# Editing a nanobody against a DUF2442 domain-containing protein

The starting design was a nanobody placed against a bacterial DUF2442 domain-containing protein, gripping it with all three complementarity-determining regions (CDRs) and part of its framework. All structures and binding effects described here were inferred by computation, not observed.

Target sequence: MSSHQNAYAQNIQCTEYDLLVDLQDGRRLSIPLSWFPRLQTATPSQRENYVLMGGGLGVHWPELDEDISVEGLLRGQKVSQ

Starting nanobody: DVQLQASGGGSVQAGGSLRLSCVASQNIESMLAVGWYRQVPGSQRERVALIVDDQIKYAGSVEGRFTISRDNAKNSIYLQMNNLKPEDSAVYYCRALLDGSYWGQGTQVTVSS

The two are predicted to dock like this:
């Protein structure tokens, strides 16, 4: 059986408590927003202002000093650390 | 895992220049992003310069004074810092983003007036 394929984000949403990442393969990741203090304290406009990196391998927020890897999220890495 | 080794920090008078270097343990061309961050005690780390999808982004406070570059053959990332100001004093960290976030150990830059 073939080894892993990369996971690509297609949509990002922030709720009051969670960062939601929709993947192109139909999965959805839900990560506590508290892992991302800059997102947690950001305005809704700032949270929505994101750019997908590498076709969805990562997420870049131009107005915030936050850049994340989708594979990093799948591995459970906390950005605040 | 990606290991990063930063160097080039030091003390310099205002108006001076420094060049920071960061050597990665593997191919930096495959990274989603590589960049430099800085931190002053009591504050959060701030993004200074970033290469992402082959585009370069700078913090407004360093615009026109700092230049980030990379040498894929040497797996190295550089930050040329010109016209340094006291407010540029900080610990500078290089970062690589791939299947997670990887940080160098930091190098101190001190700018005296």
């Amino acid at each position: 059986m073939s080894s892993h394929q990369n996971a690509y984000a297609q949509n990002i949403q922030c709720t009051e408590y969670d960062l939601l990442v929709d993947l192109q393969d139909g999965r959805r990741l839900s990560i506590p927003l508290s892992w991302f203090p800059r997102l947690q304290t950001a305005t809704p406009s700032q949270r929505e202002n994101y750019v997908l990196m590498g076709g969805g391998l990562g997420v870049h927020w131009p107005e915030l000093d936050e850049d994340i890897s989708v594979e990093g999220l799948l591995r459970g890495q906390k950005v605040s650390q | 895992d990606v290991q990063l080794q930063a160097s080039g920090g030091g003390s310099v008078q205002a108006g001076g220049s420094l060049r920071l270097s960061c050597v990665a343990s593997q191919n930096i061309e495959s990274m989603l992003a590589v960049g430099w961050y800085r931190q002053v005690p009591g504050s959060q780390r701030e993004r200074v310069a970033l290469i992402v999808d082959d585009q370069i982004k700078y913090a407004g406070s360093v615009e026109g004074r700092f230049t980030i570059s990379r040498d894929n053959a040497k797996n190295s990332i550089y930050l040329q810092m010109n016209n340094l100001k006291p407010e540029d004093s900080a610990v500078y960290y290089c970062r690589a983003l791939l299947d997670g976030s990887y940080w160098g150990q930091g190098t101190q830059v001190t700018v005296s007036s």

Residues are numbered sequentially along each chain, not by an antibody scheme. In CDR1, Leu32 rested against target Leu57 and Ser69, while Val52 and Asp53 of CDR2 lay against target Met53. Framework Tyr37 and Arg47, with Arg95 of CDR3, made polar contacts with target Asp67. Further along CDR3, Leu97 covered target residues 67 to 69, and Asp99 paired with target Arg75.

Each step edited the reference, meaning the best nanobody so far, and was compared with it.

## Step 1: CDR2 positions 50 and 53

Phenylalanine in place of Leu50 and tyrosine in place of Asp53 were together predicted to impair binding. Phe50 only brushed target Asp67. Tyr53 lay against target Val51 and Met53 but lacked the aspartate's hydrogen bond to the backbone of target Gly54, and framework hydrogen bonds also disappeared. The added aromatic surface apparently did not repay these losses, and the starting design remained the reference.

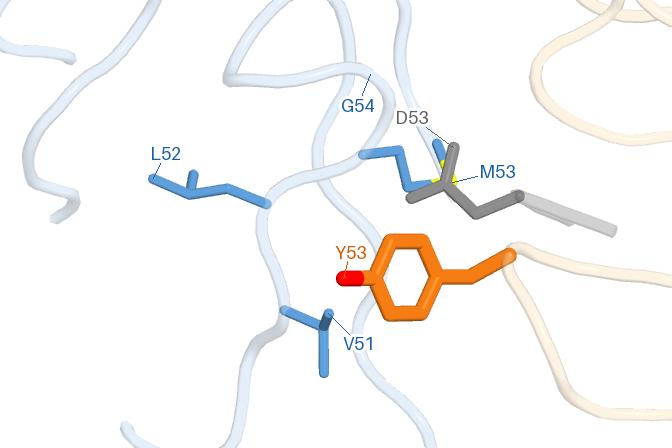
Tyrosine in place of Asp53 near target Val51, Met53 and Gly54, with the old side chain gray, the new one orange and target residues blue. Each close-up shows one of several predicted models, with close polar atoms joined by dashes; the text counts only contacts that most of the models share.

## Step 2: CDR1 position 34 and CDR3 position 99

With isoleucine in place of Val34 and tyrosine in place of Asp99, predicted binding was weaker. Neither residue at position 34 made lasting contact. Tyr99 leaned against target Glu71 and Arg75 but gave up the salt bridge to Arg75 and a backbone hydrogen bond with target Gly72. Losing the charge pair may have contributed, and both edits were dropped.

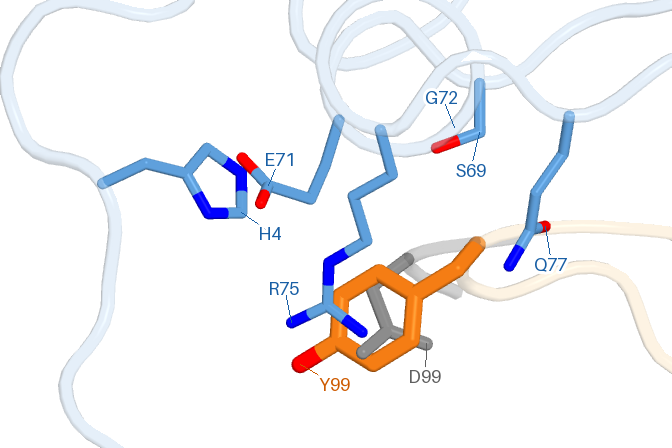
Tyrosine in place of Asp99 beside target Glu71, Gly72 and Arg75.

## Step 3: CDR2 position 55 and CDR3 position 97

Arginine in place of Gln55 and phenylalanine in place of Leu97 gave a predicted gain. Arg55 grazed target Val51 and Leu52, where glutamine had made no steady contact. Phe97 kept the leucine's contacts and also reached target Met53, whose flexible, nonpolar side chain suits an aromatic ring. The pose shifted: the nanobody's Tyr37 moved its hydrogen bond from target Asp67 to Asp65, and its Arg47 formed a salt bridge with Asp65. Neither edit could be credited alone, and both entered the reference.

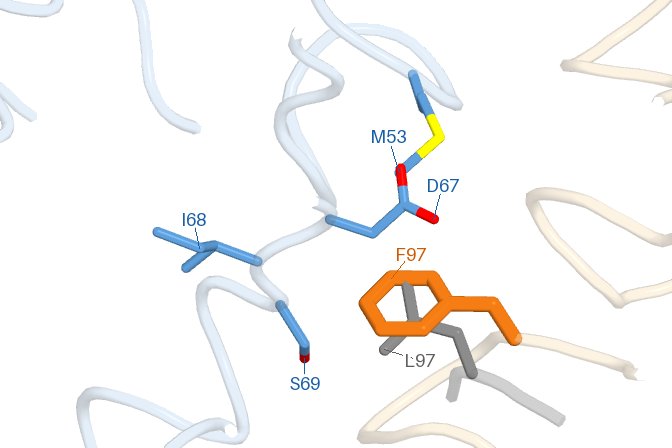
Phenylalanine in place of Leu97 with target Met53, Asp67, Ile68 and Ser69.

## Step 4: CDR2 position 52 and CDR3 position 100

The variant with isoleucine in place of Val52 and proline in place of Gly100 was expected to be a much weaker binder. Ile52 met target Met53 and His60, as valine had, and position 100 stayed out of contact. Target Ser69 lost the nanobody's Phe97 and engaged its Asp99 instead. These small changes hardly explained the loss, though proline may have restricted a CDR3 backbone that needed glycine's freedom. The reference stood.

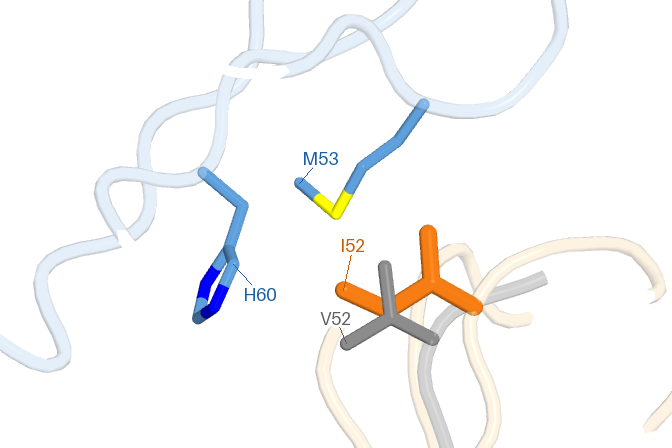
Isoleucine in place of Val52 beside target Met53 and His60.

## Step 5: CDR2 position 55 and CDR3 position 95

Lysine in place of Arg55 and asparagine in place of Arg95 brought a large predicted loss. Neither new residue held a contact, so the salt bridge from position 95 to target Asp67 vanished. The nanobody's Arg47 paired with Asp67 instead, while its Tyr37 left target Asp65. The short, neutral asparagine seemed the likelier cause, but the edits were made, and discarded, together.

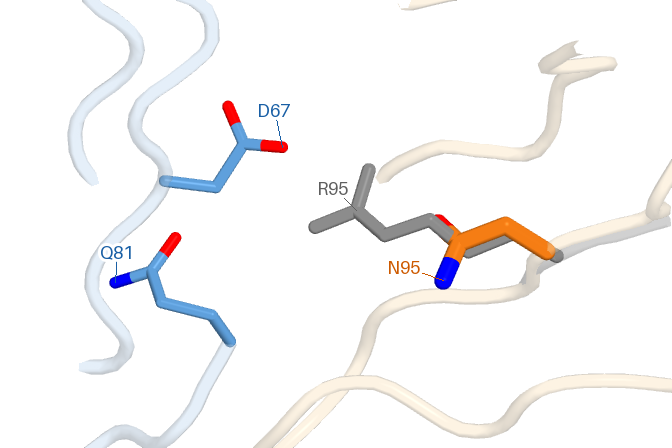
Asparagine in place of Arg95, shown with target Asp67 and Gln81.

## Step 6: CDR3 positions 97 and 99

Glutamate in place of Phe97 and asparagine in place of Asp99 were expected to hurt severely. The variant could not be placed reliably on the target and was set aside. In the old pose, Glu97 would have brought a negative charge beside target Asp67 while removing a ring from Met53 and Ile68. Asn99 could not have kept the salt bridge to target Arg75.

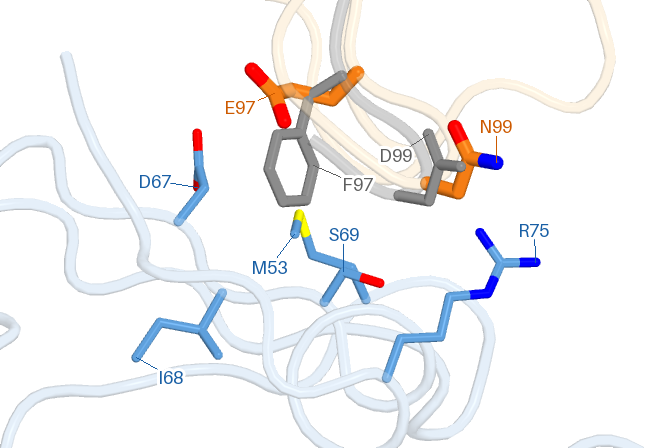
Glutamate in place of Phe97 and asparagine in place of Asp99, laid onto the earlier pose near target Met53, Asp67, Ile68 and Arg75.

## Step 7: CDR1 position 33

Asparagine in place of Ala33 was predicted to improve binding. Alanine had only just reached target Met53, whereas Asn33 rested against it and hydrogen-bonded to target Asp67. A compact amide can fill space and donate a hydrogen bond to a carboxylate, which probably suited this boundary between nonpolar and acidic surface. The edit was carried forward.

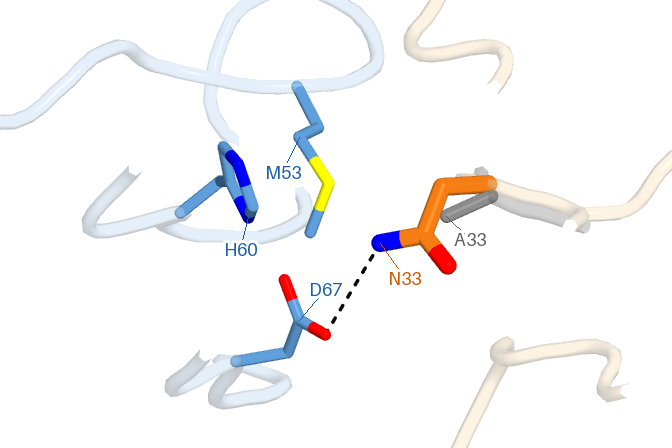
Asparagine in place of Ala33 among target Met53, His60 and Asp67.

## Step 8: CDR1 position 32

Phenylalanine in place of Leu32 led to weaker predicted binding. The ring retained the leucine's contacts with target Met53 and Leu57 and added Gly54, so lost contacts were not the explanation. A flat, bulky ring may simply have fitted less well, and leucine stayed.

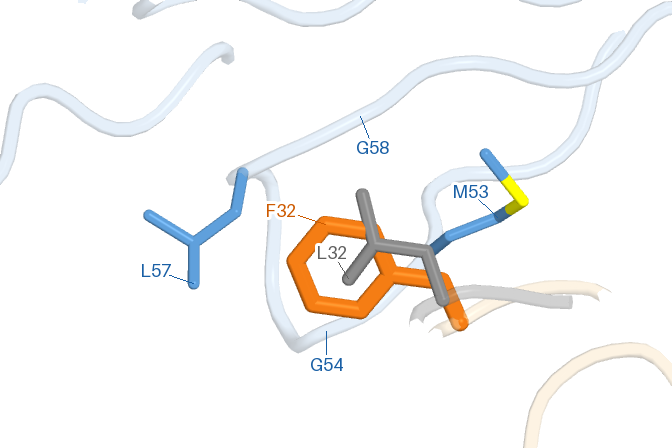
Phenylalanine in place of Leu32 beside target Met53, Gly54 and Leu57.

## Step 9: CDR1 position 32 and CDR3 position 99

Arginine in place of Leu32, combined with tyrosine in place of Asp99, was predicted to impair binding greatly. No dependable pose emerged, and neither edit was kept. Asp99 had by now only a light hold on the target, whereas Leu32 sat against target Met53 and Leu57. A charge on that nonpolar patch was therefore the more plausible cause.

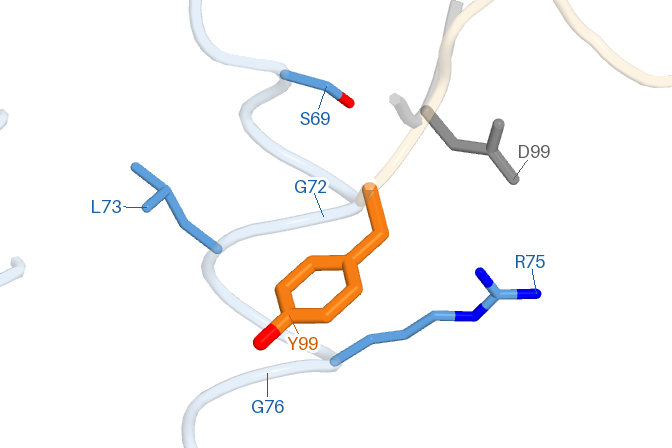
Tyrosine in place of Asp99, shown with target Ser69, Gly72 and Arg75.

## Step 10: CDR3 position 95

Asparagine in place of Arg95, this time alone, produced a large predicted loss. As in step 5, the salt bridge to target Asp67 disappeared, the nanobody's Arg47 paired with that aspartate, and its Tyr37 left target Asp65. Its Asp53 also lost contact with target Met53. Arg95 thus seemed to hold the surrounding interface in register, and it was retained.

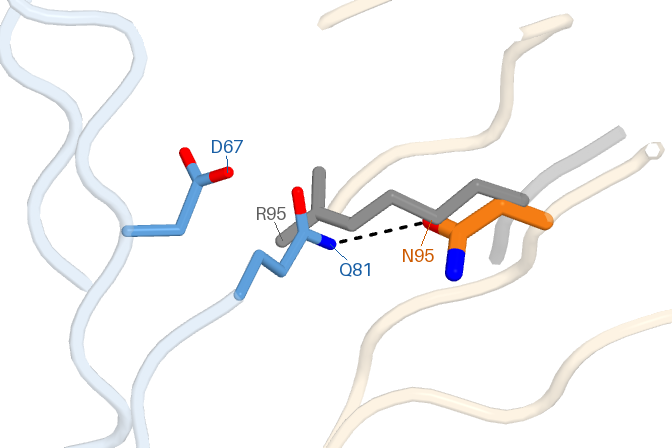
The single edit of asparagine in place of Arg95, with target Asp67 and Gln81.

## Step 11: CDR2 position 52 and CDR3 position 95

Tyrosine in place of both Val52 and Arg95 was expected to hurt. Tyr52 kept target His60 and reached Val51 and Pro62, but left Met53. Tyr95 offered target Asp67 a hydrogen bond without a complementary charge. The nanobody's Lys57 gained polar contacts, while its Tyr37 again left target Asp65. The new contacts apparently fell short of the old, so the reference was unchanged.

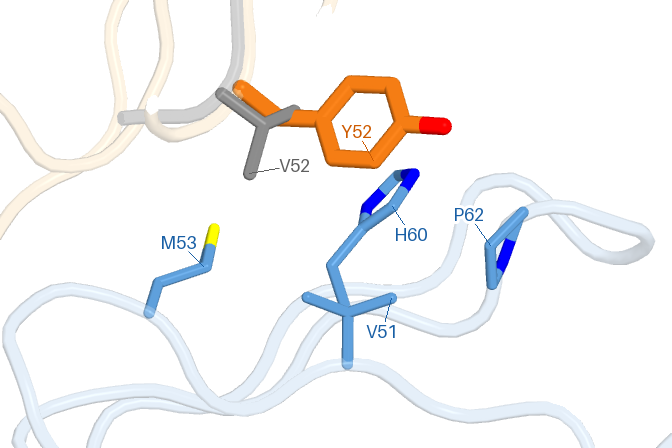
Tyrosine in place of Val52 among target Val51, Met53, His60 and Pro62.

## Step 12: CDR1 positions 32 and 33

With phenylalanine in place of Leu32 and serine in place of Asn33, predicted binding was far weaker. Phe32 sat as in step 8, but the shorter Ser33 merely skimmed target Met53 and Asp67, without the hydrogen bond. Since phenylalanine alone had cost less, the comparison pointed to the value of asparagine's reach. Both edits were rejected.

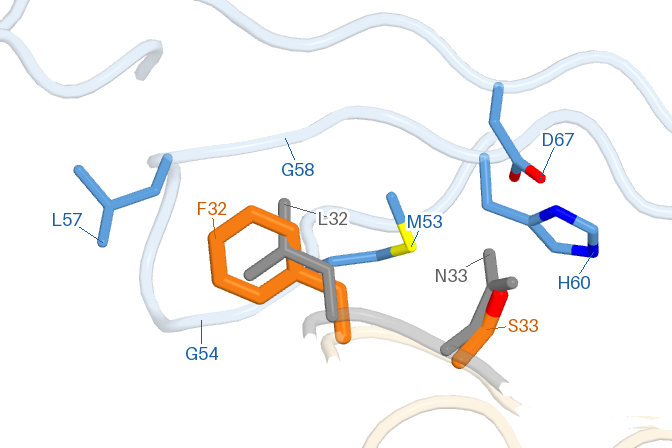
Phenylalanine in place of Leu32 and serine in place of Asn33 near target Met53, Leu57 and Asp67.

## Step 13: CDR1 position 32

Lysine in place of Leu32 was expected to make a far weaker binder. Its position on the target was left uncertain, and the edit was dropped. This single change supported the reading of step 9: target Met53 and Leu57 probably offered nothing to offset the cost of stripping water from a charged group.

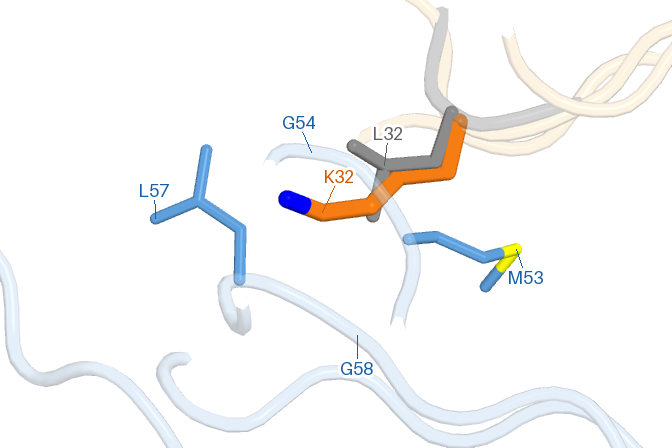
Lysine in place of Leu32, laid onto the earlier pose beside target Met53 and Leu57.

## Step 14: CDR2 position 52 and CDR3 position 97

Asparagine in place of Val52 and aspartate in place of Phe97 caused a large predicted loss. Again no trustworthy pose was found. Both edits removed nonpolar cover from target Met53, and Asp97, like the earlier glutamate, might have repelled target Asp67. The reference kept valine and phenylalanine.

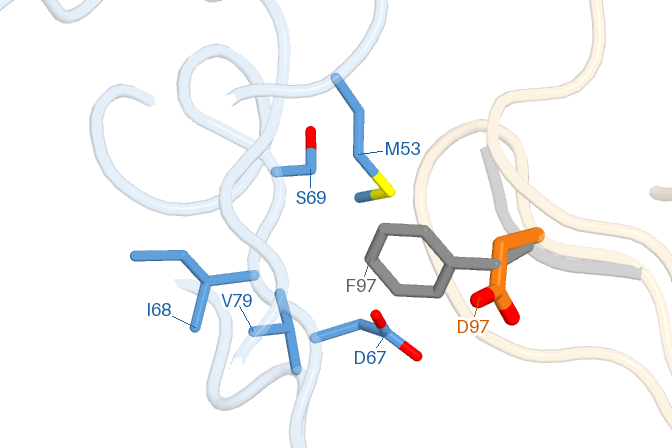
Aspartate in place of Phe97, laid onto the earlier pose near target Met53, Asp67 and Ile68.

## Step 15: CDR2 position 57

Tyrosine in place of Lys57 was expected to help. Lysine had only glanced against target Pro62, while tyrosine settled against it, a common pairing of aromatic and proline rings. The nanobody's Leu50 also closed against target His60, and its Arg55 against target Val51. The benefit probably came from this snugger fit across CDR2, and the variant became the reference.

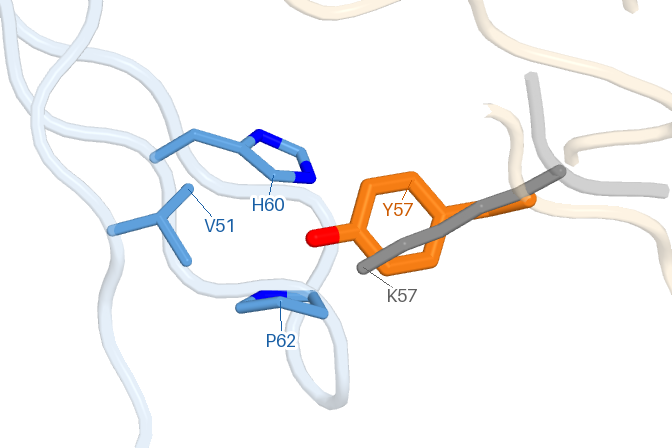
Tyrosine in place of Lys57 with target Val51, His60 and Pro62.

## Step 16: CDR1 position 32 and CDR2 position 53

Asparagine in place of Leu32 and glutamate in place of Asp53 were predicted to impair binding sharply. Glu53 preserved the contact with target Met53 and the hydrogen bond to the Gly54 backbone. Asn32, however, lost target Leu57 and made only faint contact with Met53 and Gly54. This suggested that even an uncharged polar residue was a poor substitute for leucine, though the edits were not separated. Neither was adopted.

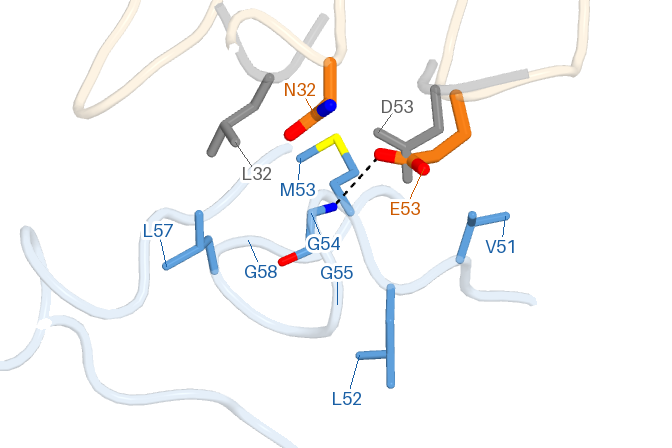
Glutamate in place of Asp53 and asparagine in place of Leu32 near target Met53, Gly54 and Leu57.

## Step 17: CDR2 position 57 and CDR3 position 95

Tryptophan in place of Tyr57 and methionine in place of Arg95 gave weaker predicted binding. The larger ring did not stay against target Pro62, and neutral methionine lost the salt bridge to target Asp67. Framework Trp103 also stopped resting against target Gln81. Either edit could have been responsible, and both were dropped.

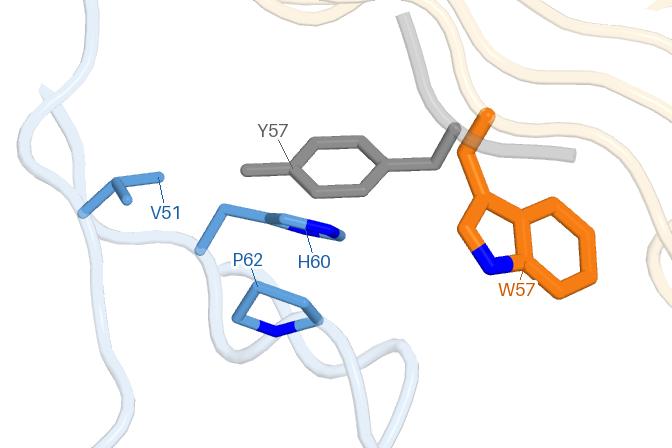
Tryptophan in place of Tyr57, shown with target Val51, His60 and Pro62.

## What the target favors

The best design was the reference from step 15, carrying Asn33, Arg55, Tyr57 and Phe97. Its interface was modelled with confidence, and it was expected to be a much stronger binder than the starting nanobody.

Final nanobody: DVQLQASGGGSVQAGGSLRLSCVASQNIESMLNVGWYRQVPGSQRERVALIVDDRIYYAGSVEGRFTISRDNAKNSIYLQMNNLKPEDSAVYYCRAFLDGSYWGQGTQVTVSS

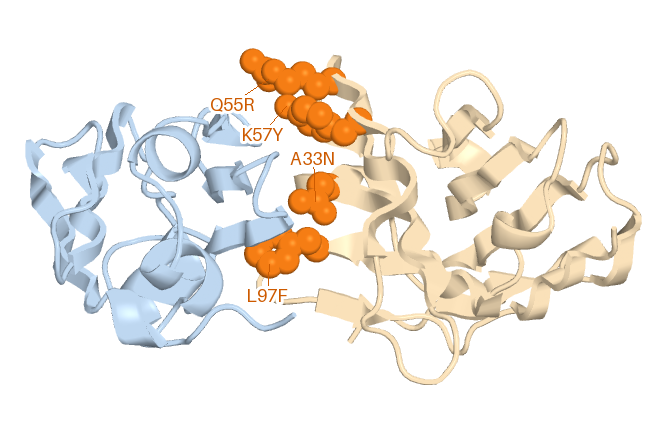
The final complex, with the target pale blue, the nanobody pale orange and side chains that differ from the start as orange spheres.

The predictions favored close, largely nonpolar cover around target Met53, supplied by the nanobody's Leu32, Val52 and Phe97. Its Asn33 and Asp53 bordered this patch, hydrogen-bonding to target Asp67 and the Gly54 backbone, respectively. Target Asp65 and Asp67 called for positive charges and hydrogen-bond donors: Arg95 at Asp67, and framework Arg47 and Tyr37 at Asp65. Along the neighboring surface, the nanobody's Tyr57 suited target Pro62, with Leu50 against target His60 and Arg55 against target Val51.

The predictions disfavored charged, polar or aromatic replacements for Leu32, a shorter side chain at position 33, and neutral replacements for Arg95. Acids at position 97 and proline at position 100 also appeared best avoided, although they were tried only in paired edits. Overall, the predictions favored side chains whose size and polarity matched the patch they faced, rather than extra bulk.